# Varying a nanobody against a Chloroflexota MSP domain

The target was an MSP domain-containing protein from a Chloroflexota bacterium, and the sequence used may represent just one domain of it. The binder was a nanobody (VHH) of 123 residues.

Target sequence: MSAPRLDIEPLGVAKRDGEGWRTTWRIANAEPDAVRVVGAVAPHSQFRGEVSVDREIRAKSSTQLSLVVRTDGVAGGEIENAFVILVVQHGVDRWRILARLRVPLDADARPRPRVEAVTAQRVGFSGEL

Starting nanobody: QVQLQESGGGLVQAGGSLRLSCTASGRTISTYNMGWFRQAPGKDREFVAAIYAPADYRDNAGSVKGRFTISRDNAKNTVYLQMNSLKPEDTAVYYCAATGSLRVSEPESIDYWGQGTQVTVSS

Backbone model:
Amino acid sequence: MSAPRLDIEPLGVAKRDGEGWRTTWRIANAEPDAVRVVGAVAPHSQFRGEVSVDREIRAKSSTQLSLVVRTDGVAGGEIENAFVILVVQHGVDRWRILARLRVPLDADARPRPRVEAVTAQRVGFSGEL
Amino acid sequence: QVQLQESGGGLVQAGGSLRLSCTASGRTISTYNMGWFRQAPGKDREFVAAIYAPADYRDNAGSVKGRFTISRDNAKNTVYLQMNSLKPEDTAVYYCAATGSLRVSEPESIDYWGQGTQVTVSS
């Protein structure tokens, strides 16, 4: 089974939320059938967050998802190779959809993420024999 | 089972450089996310750098960004940490780490740890 085709893009400007920043993401489903998003993870040490959800995106439709991230960087700097990774159920298979990011920080050290590439991995194996 | 062995630690003057190596046995590391952590006396083990399989994207802790570079040679089953512009506060035992998890920067997510190699940076 091939990877589900999802597009991921940031929406709007991140808003301060406690010790982090609330980011909003548009997720577009290009598949002819529904796809279920069960979570999003930002694992980079300088752009880090996690949320669990249960959200169906109908065929050829989109949704929005909020993710609070903690950042570590200086105003005017940039975080490279950050990610937002969607955990997605498509049929019987679970997938990671990886949006690789470049994240400039503005004068208030607010993250301004930009998607550089979207790739997919099938979930289920840690590389252990 | 993966076994990790670090080497390349030692005593170096501030401003100097060292290259740490971590050789894996038991399995190829090509599908693992690999990282380096360090632990100074009296402190918790802290994240230093990670390299993600298979595309080798890198994540560096802010305190070492621009000075340390993680890399991998899958043919030699080895991960490296190039440490430049060393400071006394870089003094620590450095540990190699391997995990299938995307959360390489979290010690709780690490599947395999090396034994550690001492790095001492004199002023």

The site combined strands and loops. The target's strands supplied hydrophobic side chains such as V41, F83 and I85, alongside charged or polar ones such as R48, E50, R96 and Q121. Its loops included the stretch from P43 to Q46, as well as N81, S126 and E128. Residues are numbered sequentially along each chain, with no antibody numbering scheme.

All structures and effects on binding here are a model's presumably reasonable estimates, and none was measured. Each variant was built on, and compared with, the best design up to that point, called the baseline.

## G100R

Replacing G100 in the nanobody's CDR3 with arginine improved predicted binding. The glycine had made no consistent contact with the target, whereas the arginine hydrogen-bonded to target S126 and lay against E128.

Glycine has no side chain to reach across a gap. Arginine is long and ends in a positively charged group rich in hydrogen-bond donors, which plausibly suited this polar, acidic end of the target chain. G100R entered the baseline.

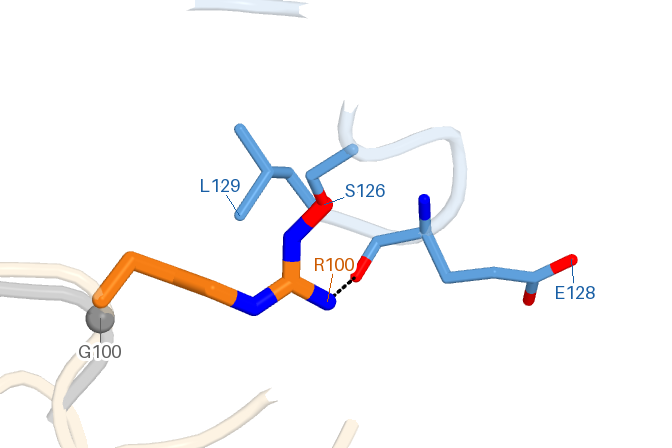
G100R is shown with target S126, E128 and L129, with the old side chain in gray, the new one in orange and target residues in blue. In every panel, a dashed line is a polar contact in that particular model; the text goes by what most predictions agree on, which may be fewer bonds.

## R27L

With R27L in CDR1, predicted binding was essentially unchanged. The arginine had formed a salt bridge with target E128, and the leucine made no lasting contact in its place.

A salt bridge can look important and still contribute little, because exposed charges are already well served by water. That may have been true here, or the nanobody's R100 may have been partner enough for E128. The baseline kept R27.

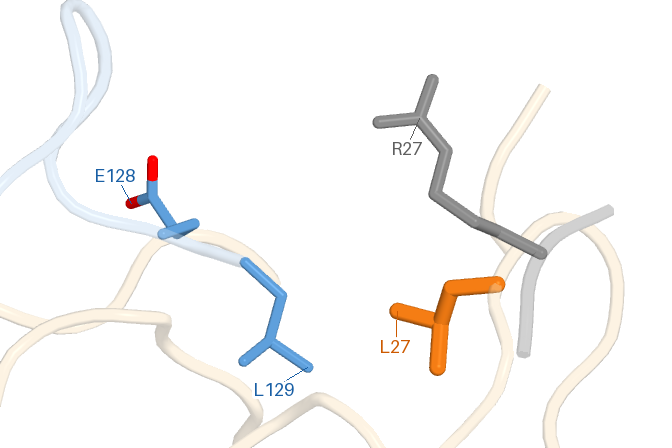
R27L is shown with target E128 and L129.

## R100S

Predicted binding was reduced when the nanobody's R100 in CDR3 became serine. Both the hydrogen bond to target S126 and the contact with E128 disappeared.

Serine can form hydrogen bonds, but it was probably too short to reach these partners, and it lacks a positive charge. Glycine and serine had now both fared worse than arginine, suggesting that this position needed reach as well as polarity. Arginine stayed.

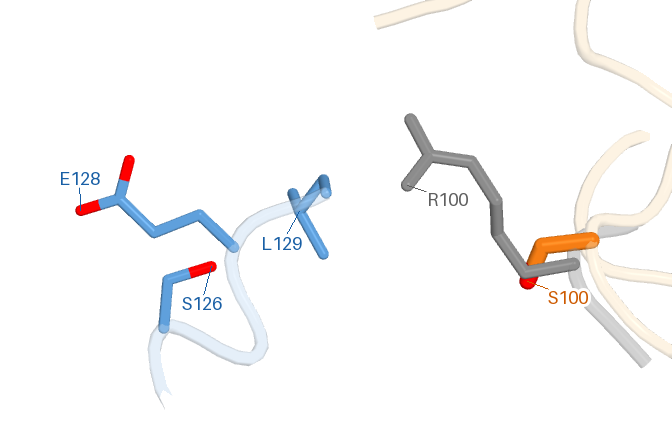
R100S is shown with target S126, E128 and L129.

## R58Y and R100Y

Putting tyrosines at both R58 in CDR2 and R100 in CDR3 greatly reduced predicted binding. In the baseline, R58 had only grazed target N81, while R100 had engaged S126 and E128. The variant could not be placed reliably on the target, so the tyrosines' contacts were unknown.

The pair removed two positive charges and exchanged flexible side chains for bulky rings. Losing the contacts at position 100 was a plausible part of the cost, but the two effects could not be separated. Neither change was kept.

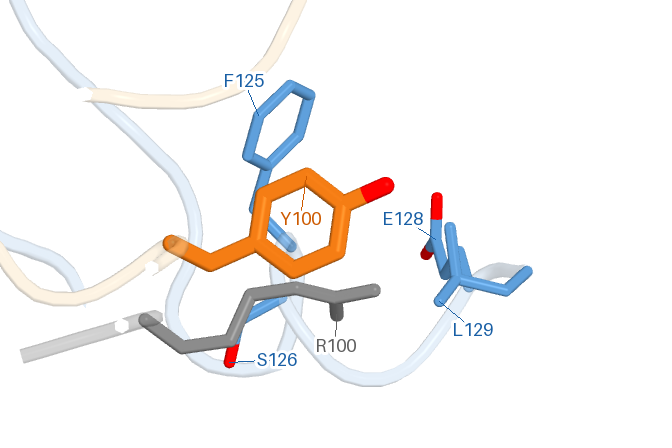
R100Y is shown with target F125, S126, E128 and L129.

## P54D and R58Y

The CDR2 changes P54D and R58Y together reduced predicted binding. The original residues had made only slight contacts, P54 with target Q121 and R58 with N81, and the variant's position on the target was again uncertain.

Such marginal contacts did not explain the loss. R58Y had now appeared in two weaker variants, which made it suspect, but it was never tested alone. Exchanging a rigid, nonpolar proline for a charged aspartate could also have unsettled the loop. The baseline stood.

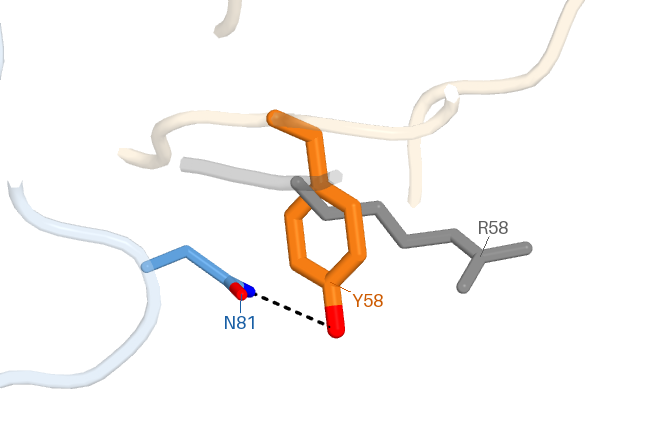
R58Y is shown with target N81.

## R103L

R103L, in CDR3, improved predicted binding. The arginine's salt bridge with target E50 gave way to a contact between leucine and target P43. Elsewhere, the nanobody's Y57 lost its hydrogen bond to the target's own R100.

The variant thus came out ahead despite giving up two polar interactions. A likely reason is that position 103 faced a partly nonpolar surface around target P43 and V41, which a compact hydrophobic side chain could cover without the cost of pulling a charge out of water. The leucine was carried forward.

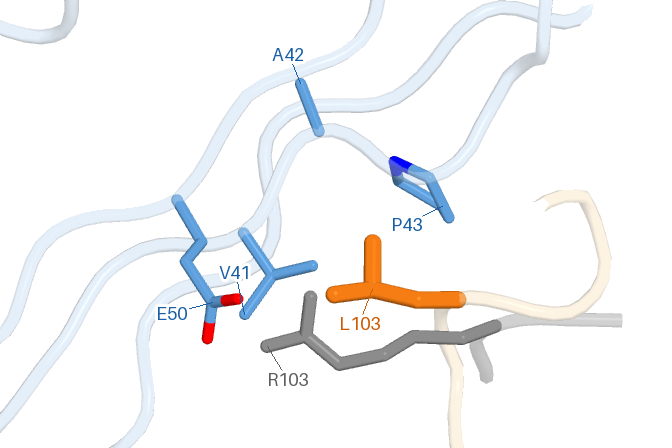
R103L is shown with target V41, A42, P43 and E50.

## Y57L and D59T

Combining Y57L and D59T in CDR2 sharply reduced predicted binding. Y57 had rested against target F83 and R100. D59 had fitted against target H44 and S45, hydrogen-bonding to both and also to the backbone of S45. No trustworthy arrangement of the complex emerged for the variant.

Leucine lacks tyrosine's broad aromatic face, and threonine cannot reproduce aspartate's charge or its two accepting oxygens. Either loss could have loosened CDR2's hold, and this variant could not tell them apart. Both original residues remained.

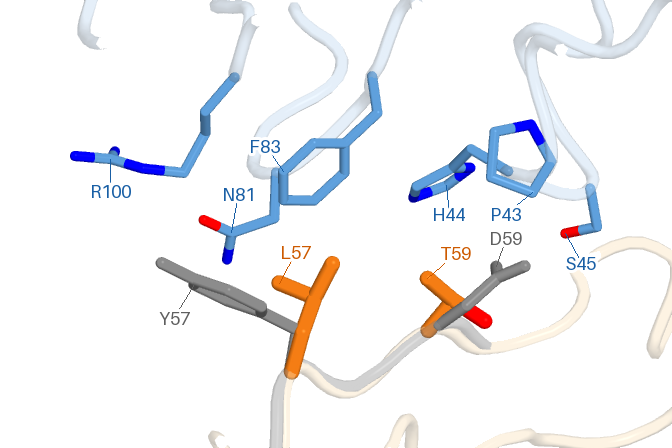
Y57L and D59T are shown with target P43, H44, S45, N81, F83 and R100, with the variant laid onto the earlier design's pose.

## T28S

Predicted binding stayed about the same with T28S in CDR1. Neither threonine nor serine held a contact with the target. The change removed one methyl group outside the interface and preserved the hydroxyl, so there was probably little to gain or lose. It was not adopted.

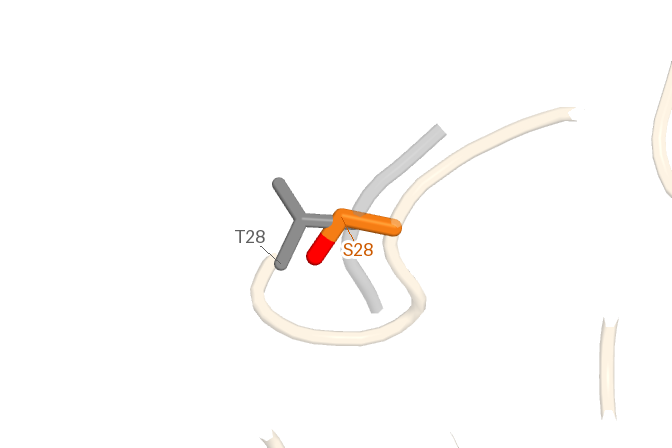
T28S is shown, with no target residue close enough to be drawn.

## S109R

An arginine in place of S109 in CDR3 improved predicted binding. The serine had had no regular partner on the target, but R109 formed a salt bridge with E50. The nanobody's L103 also came to lie against E50.

This restored the positive partner that E50 had lost with R103L, now supplied from another position. The two changes appeared to divide the work, with leucine covering the nonpolar surface and arginine meeting the charge. S109R joined the baseline.

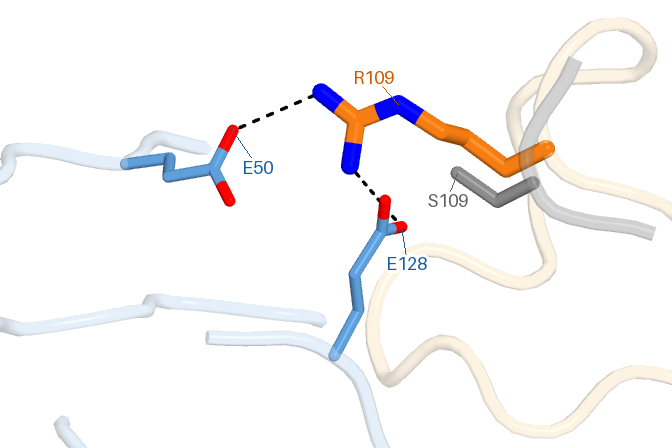
S109R is shown with target E50 and E128.

## A53S

The CDR2 change A53S left predicted binding much as it was. Alanine had brushed target Q121, and serine brushed R96 instead. The added hydroxyl found no hydrogen-bond partner on the target, and trading one faint contact for another apparently mattered little. The baseline retained alanine.

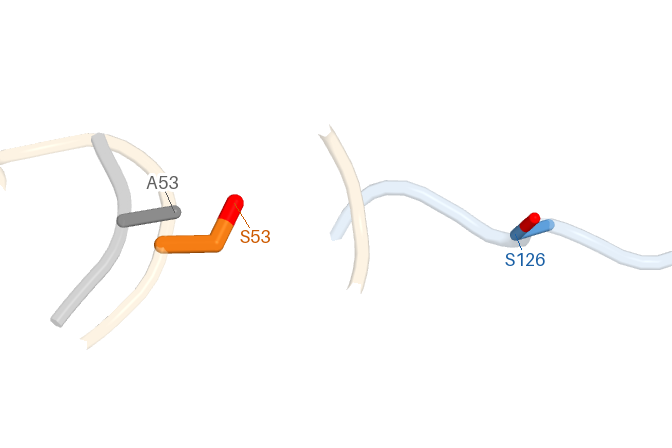
A53S is shown with target S126.

## L103K and R109P

Predicted binding was heavily reduced by L103K and R109P, both in CDR3. L103 had been nestled against target V41, R48 and E50. The lysine kept only E50, with which it formed a salt bridge, while proline at 109 lost the arginine's bridge and made no steady contact.

E50 therefore still had a positive partner, yet that was not enough. The loss of hydrophobic coverage at 103 would fit the earlier preference for leucine over arginine, but proline could also have distorted the CDR3 backbone. Neither change could be blamed alone, and both were discarded.

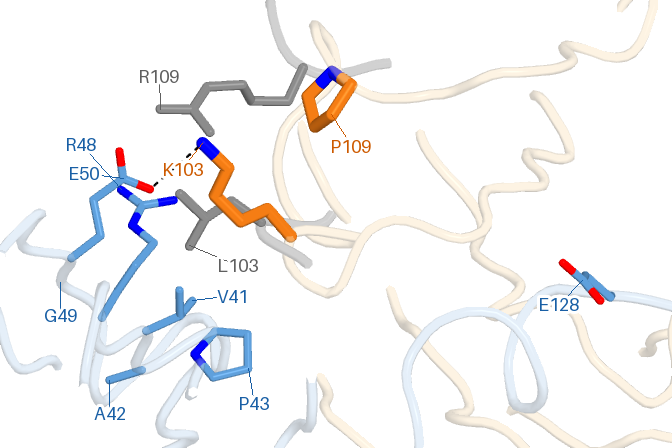
L103K and R109P are shown with target V41, A42, P43, R48, G49, E50 and E128.

## D59S

On its own, D59S in CDR2 greatly reduced predicted binding. The aspartate had made a cluster of hydrogen bonds with target H44 and S45, including the S45 backbone. With serine, the model no longer settled on a convincing complex.

A carboxylate can accept several hydrogen bonds at once, which probably let D59 anchor this target loop in a way that a short, neutral hydroxyl could not. The result also suggested that D59T could have accounted for much of the earlier loss with Y57L, leaving the cost of Y57L unknown. D59 was kept.

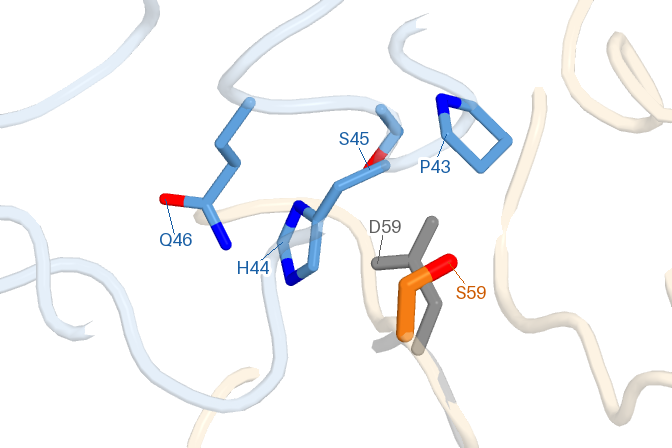
D59S is shown with target P43, H44, S45 and Q46.

## A53S and P54I

Pairing A53S with P54I in CDR2 improved predicted binding. Both original residues had lain just within reach of target Q121. The serine made no persistent contact, but the isoleucine settled against R96 and Q121. Elsewhere, the nanobody's Y57 gained contact with target P43, while its L102 lost contact with I85.

A53S alone had been neutral on this same baseline, so P54I was the likelier source of the gain. Although arginine and glutamine have polar tips, their carbon stems offer a surface that a branched hydrophobic side chain can lean on. Removing proline may also have let the loop adjust. Both changes were carried forward.

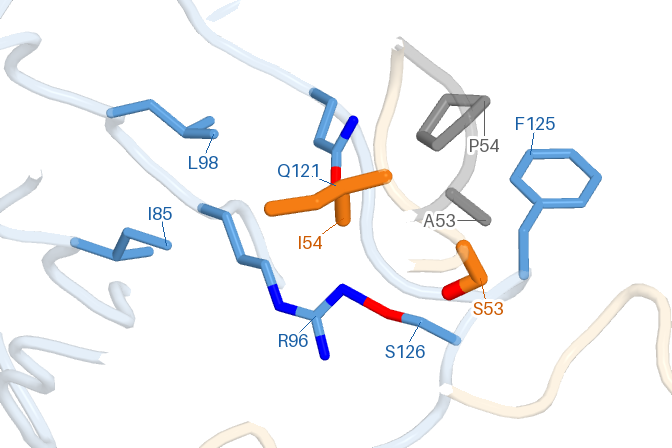
P54I and A53S are shown with target I85, R96, L98, Q121, F125 and S126.

## T28S and D56N

T28S in CDR1 together with D56N in CDR2 left predicted binding effectively unchanged. Neither position engaged the target consistently, before or after.

D56N removed a negative charge while preserving the side chain's approximate shape. Its apparent tolerance contrasted with the sensitivity of nearby D59, showing how differently two aspartates in one loop can behave when only one has partners on the target. The baseline was left as it was.

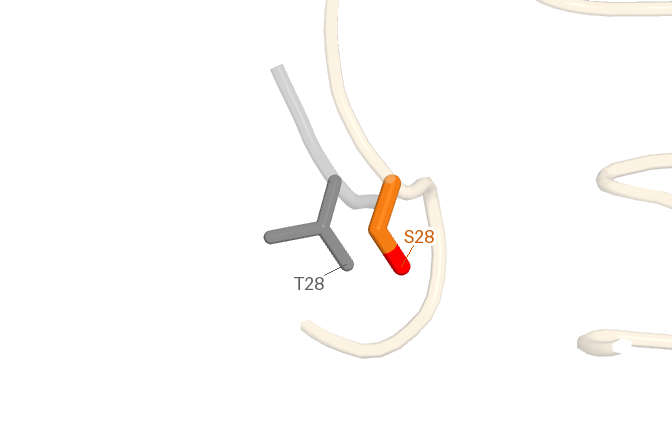
T28S is shown, with no target residue near enough to appear.

## L103H and E106Y

The CDR3 pair L103H and E106Y reduced predicted binding by a wide margin. Histidine kept the leucine's contact with target V41 but lost E50, and instead touched L129 and hydrogen-bonded to its backbone. Tyrosine remained against target R48 but could not form the salt bridge that E106 had made with it.

The nanobody also shifted on the target. Its Y57 regained contact and a hydrogen bond with target R100, and framework K65 bonded to the backbone of target E78. Meanwhile, Y52 lost its hydrogen bond to the backbone of target P43, Y57 left P43, and L102 left V41. The new contacts apparently did not make up for the looser fit around V41 and P43 and the missing salt bridge. The two changes were not separated, and neither was retained.

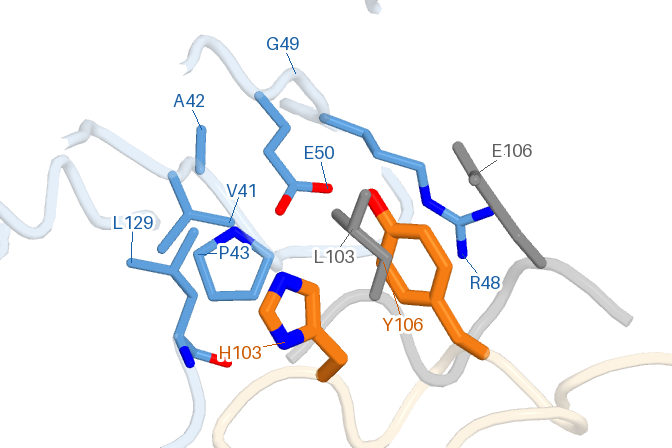
L103H and E106Y are shown with target V41, A42, P43, R48, G49, E50 and L129.

## R109S

Returning R109 in CDR3 to serine reduced predicted binding. The salt bridge with target E50 vanished with nothing to replace it, and the nanobody's Y57 lost contact with target P43.

This reversal mirrored the gain from S109R, now with a different CDR2, and strengthened the inference that a long, positive side chain at 109 was useful. Unlike the bridge from R27, this one seemed to matter. R109 remained in the baseline.

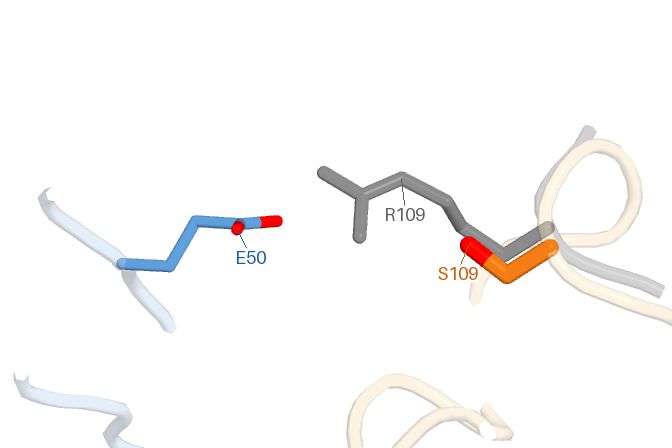
R109S is shown with target E50.

## Y52L

Predicted binding showed no clear change with Y52L in CDR2. The tyrosine had both rested on target P43 and hydrogen-bonded to its backbone, while leucine preserved only the nonpolar contact.

Covering the proline ring may therefore have been the main job of this position, with the hydrogen bond adding little. The baseline kept tyrosine.

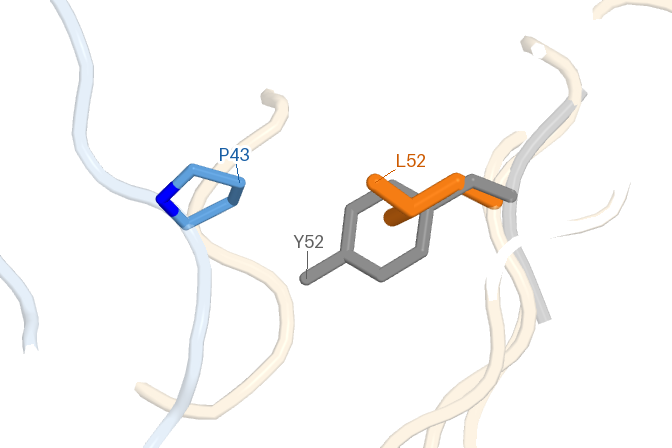
Y52L is shown with target P43.

## What the predictions favor at this site

The best design carried A53S, P54I, G100R, R103L and S109R. Its predicted binding was greatly improved over the start, and its interface was modelled with confidence.

Final nanobody: QVQLQESGGGLVQAGGSLRLSCTASGRTISTYNMGWFRQAPGKDREFVAAIYSIADYRDNAGSVKGRFTISRDNAKNTVYLQMNSLKPEDTAVYYCAATRSLLVSEPERIDYWGQGTQVTVSS

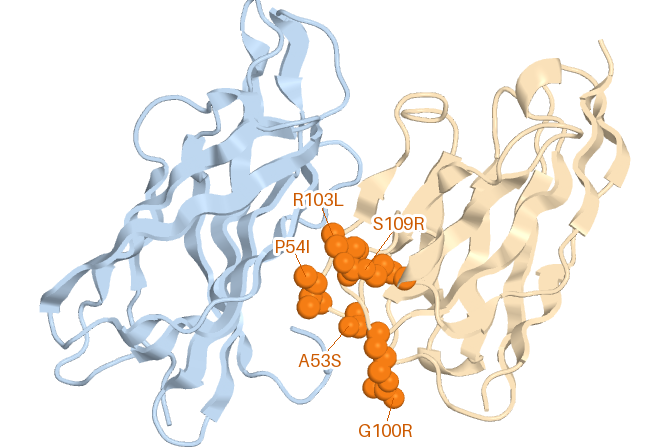
The whole final complex is shown with the target in pale blue, the nanobody in pale orange and the side chains that differ from the start as orange spheres.

The predictions favored a firm hold on the target loop from P43 to Q46. The nanobody's D59 supplied hydrogen bonds there and was the position most clearly sensitive to a single change. Its F47 and S105 flanked target S45, and the backbone of N60 bonded to Q46, although these three positions were never varied.

Around that anchor, the predictions favored hydrophobic coverage: leucine at nanobody position 103 against target V41 and E50, isoleucine at 54 against R96 and Q121, and either tyrosine or leucine at 52 over P43. The nanobody's Y57 spanned target P43, N81 and F83, and its L102 covered V41, but neither was tested alone.

Long, positive side chains were favored at nanobody position 100, beside target E128, and at 109, opposite E50. The nanobody's E106 complemented target R48, though its individual value remained uncertain. Positions 27, 28, 53 and 56 tolerated the changes tried.

The predictions argued against serine at nanobody positions 59, 100 and 109, and against arginine rather than leucine at 103. Lysine or histidine at 103, proline at 109, tyrosine at 58, 100 or 106, aspartate at 54, leucine at 57 and threonine at 59 also warranted caution, although each appeared only in a pair that reduced predicted binding.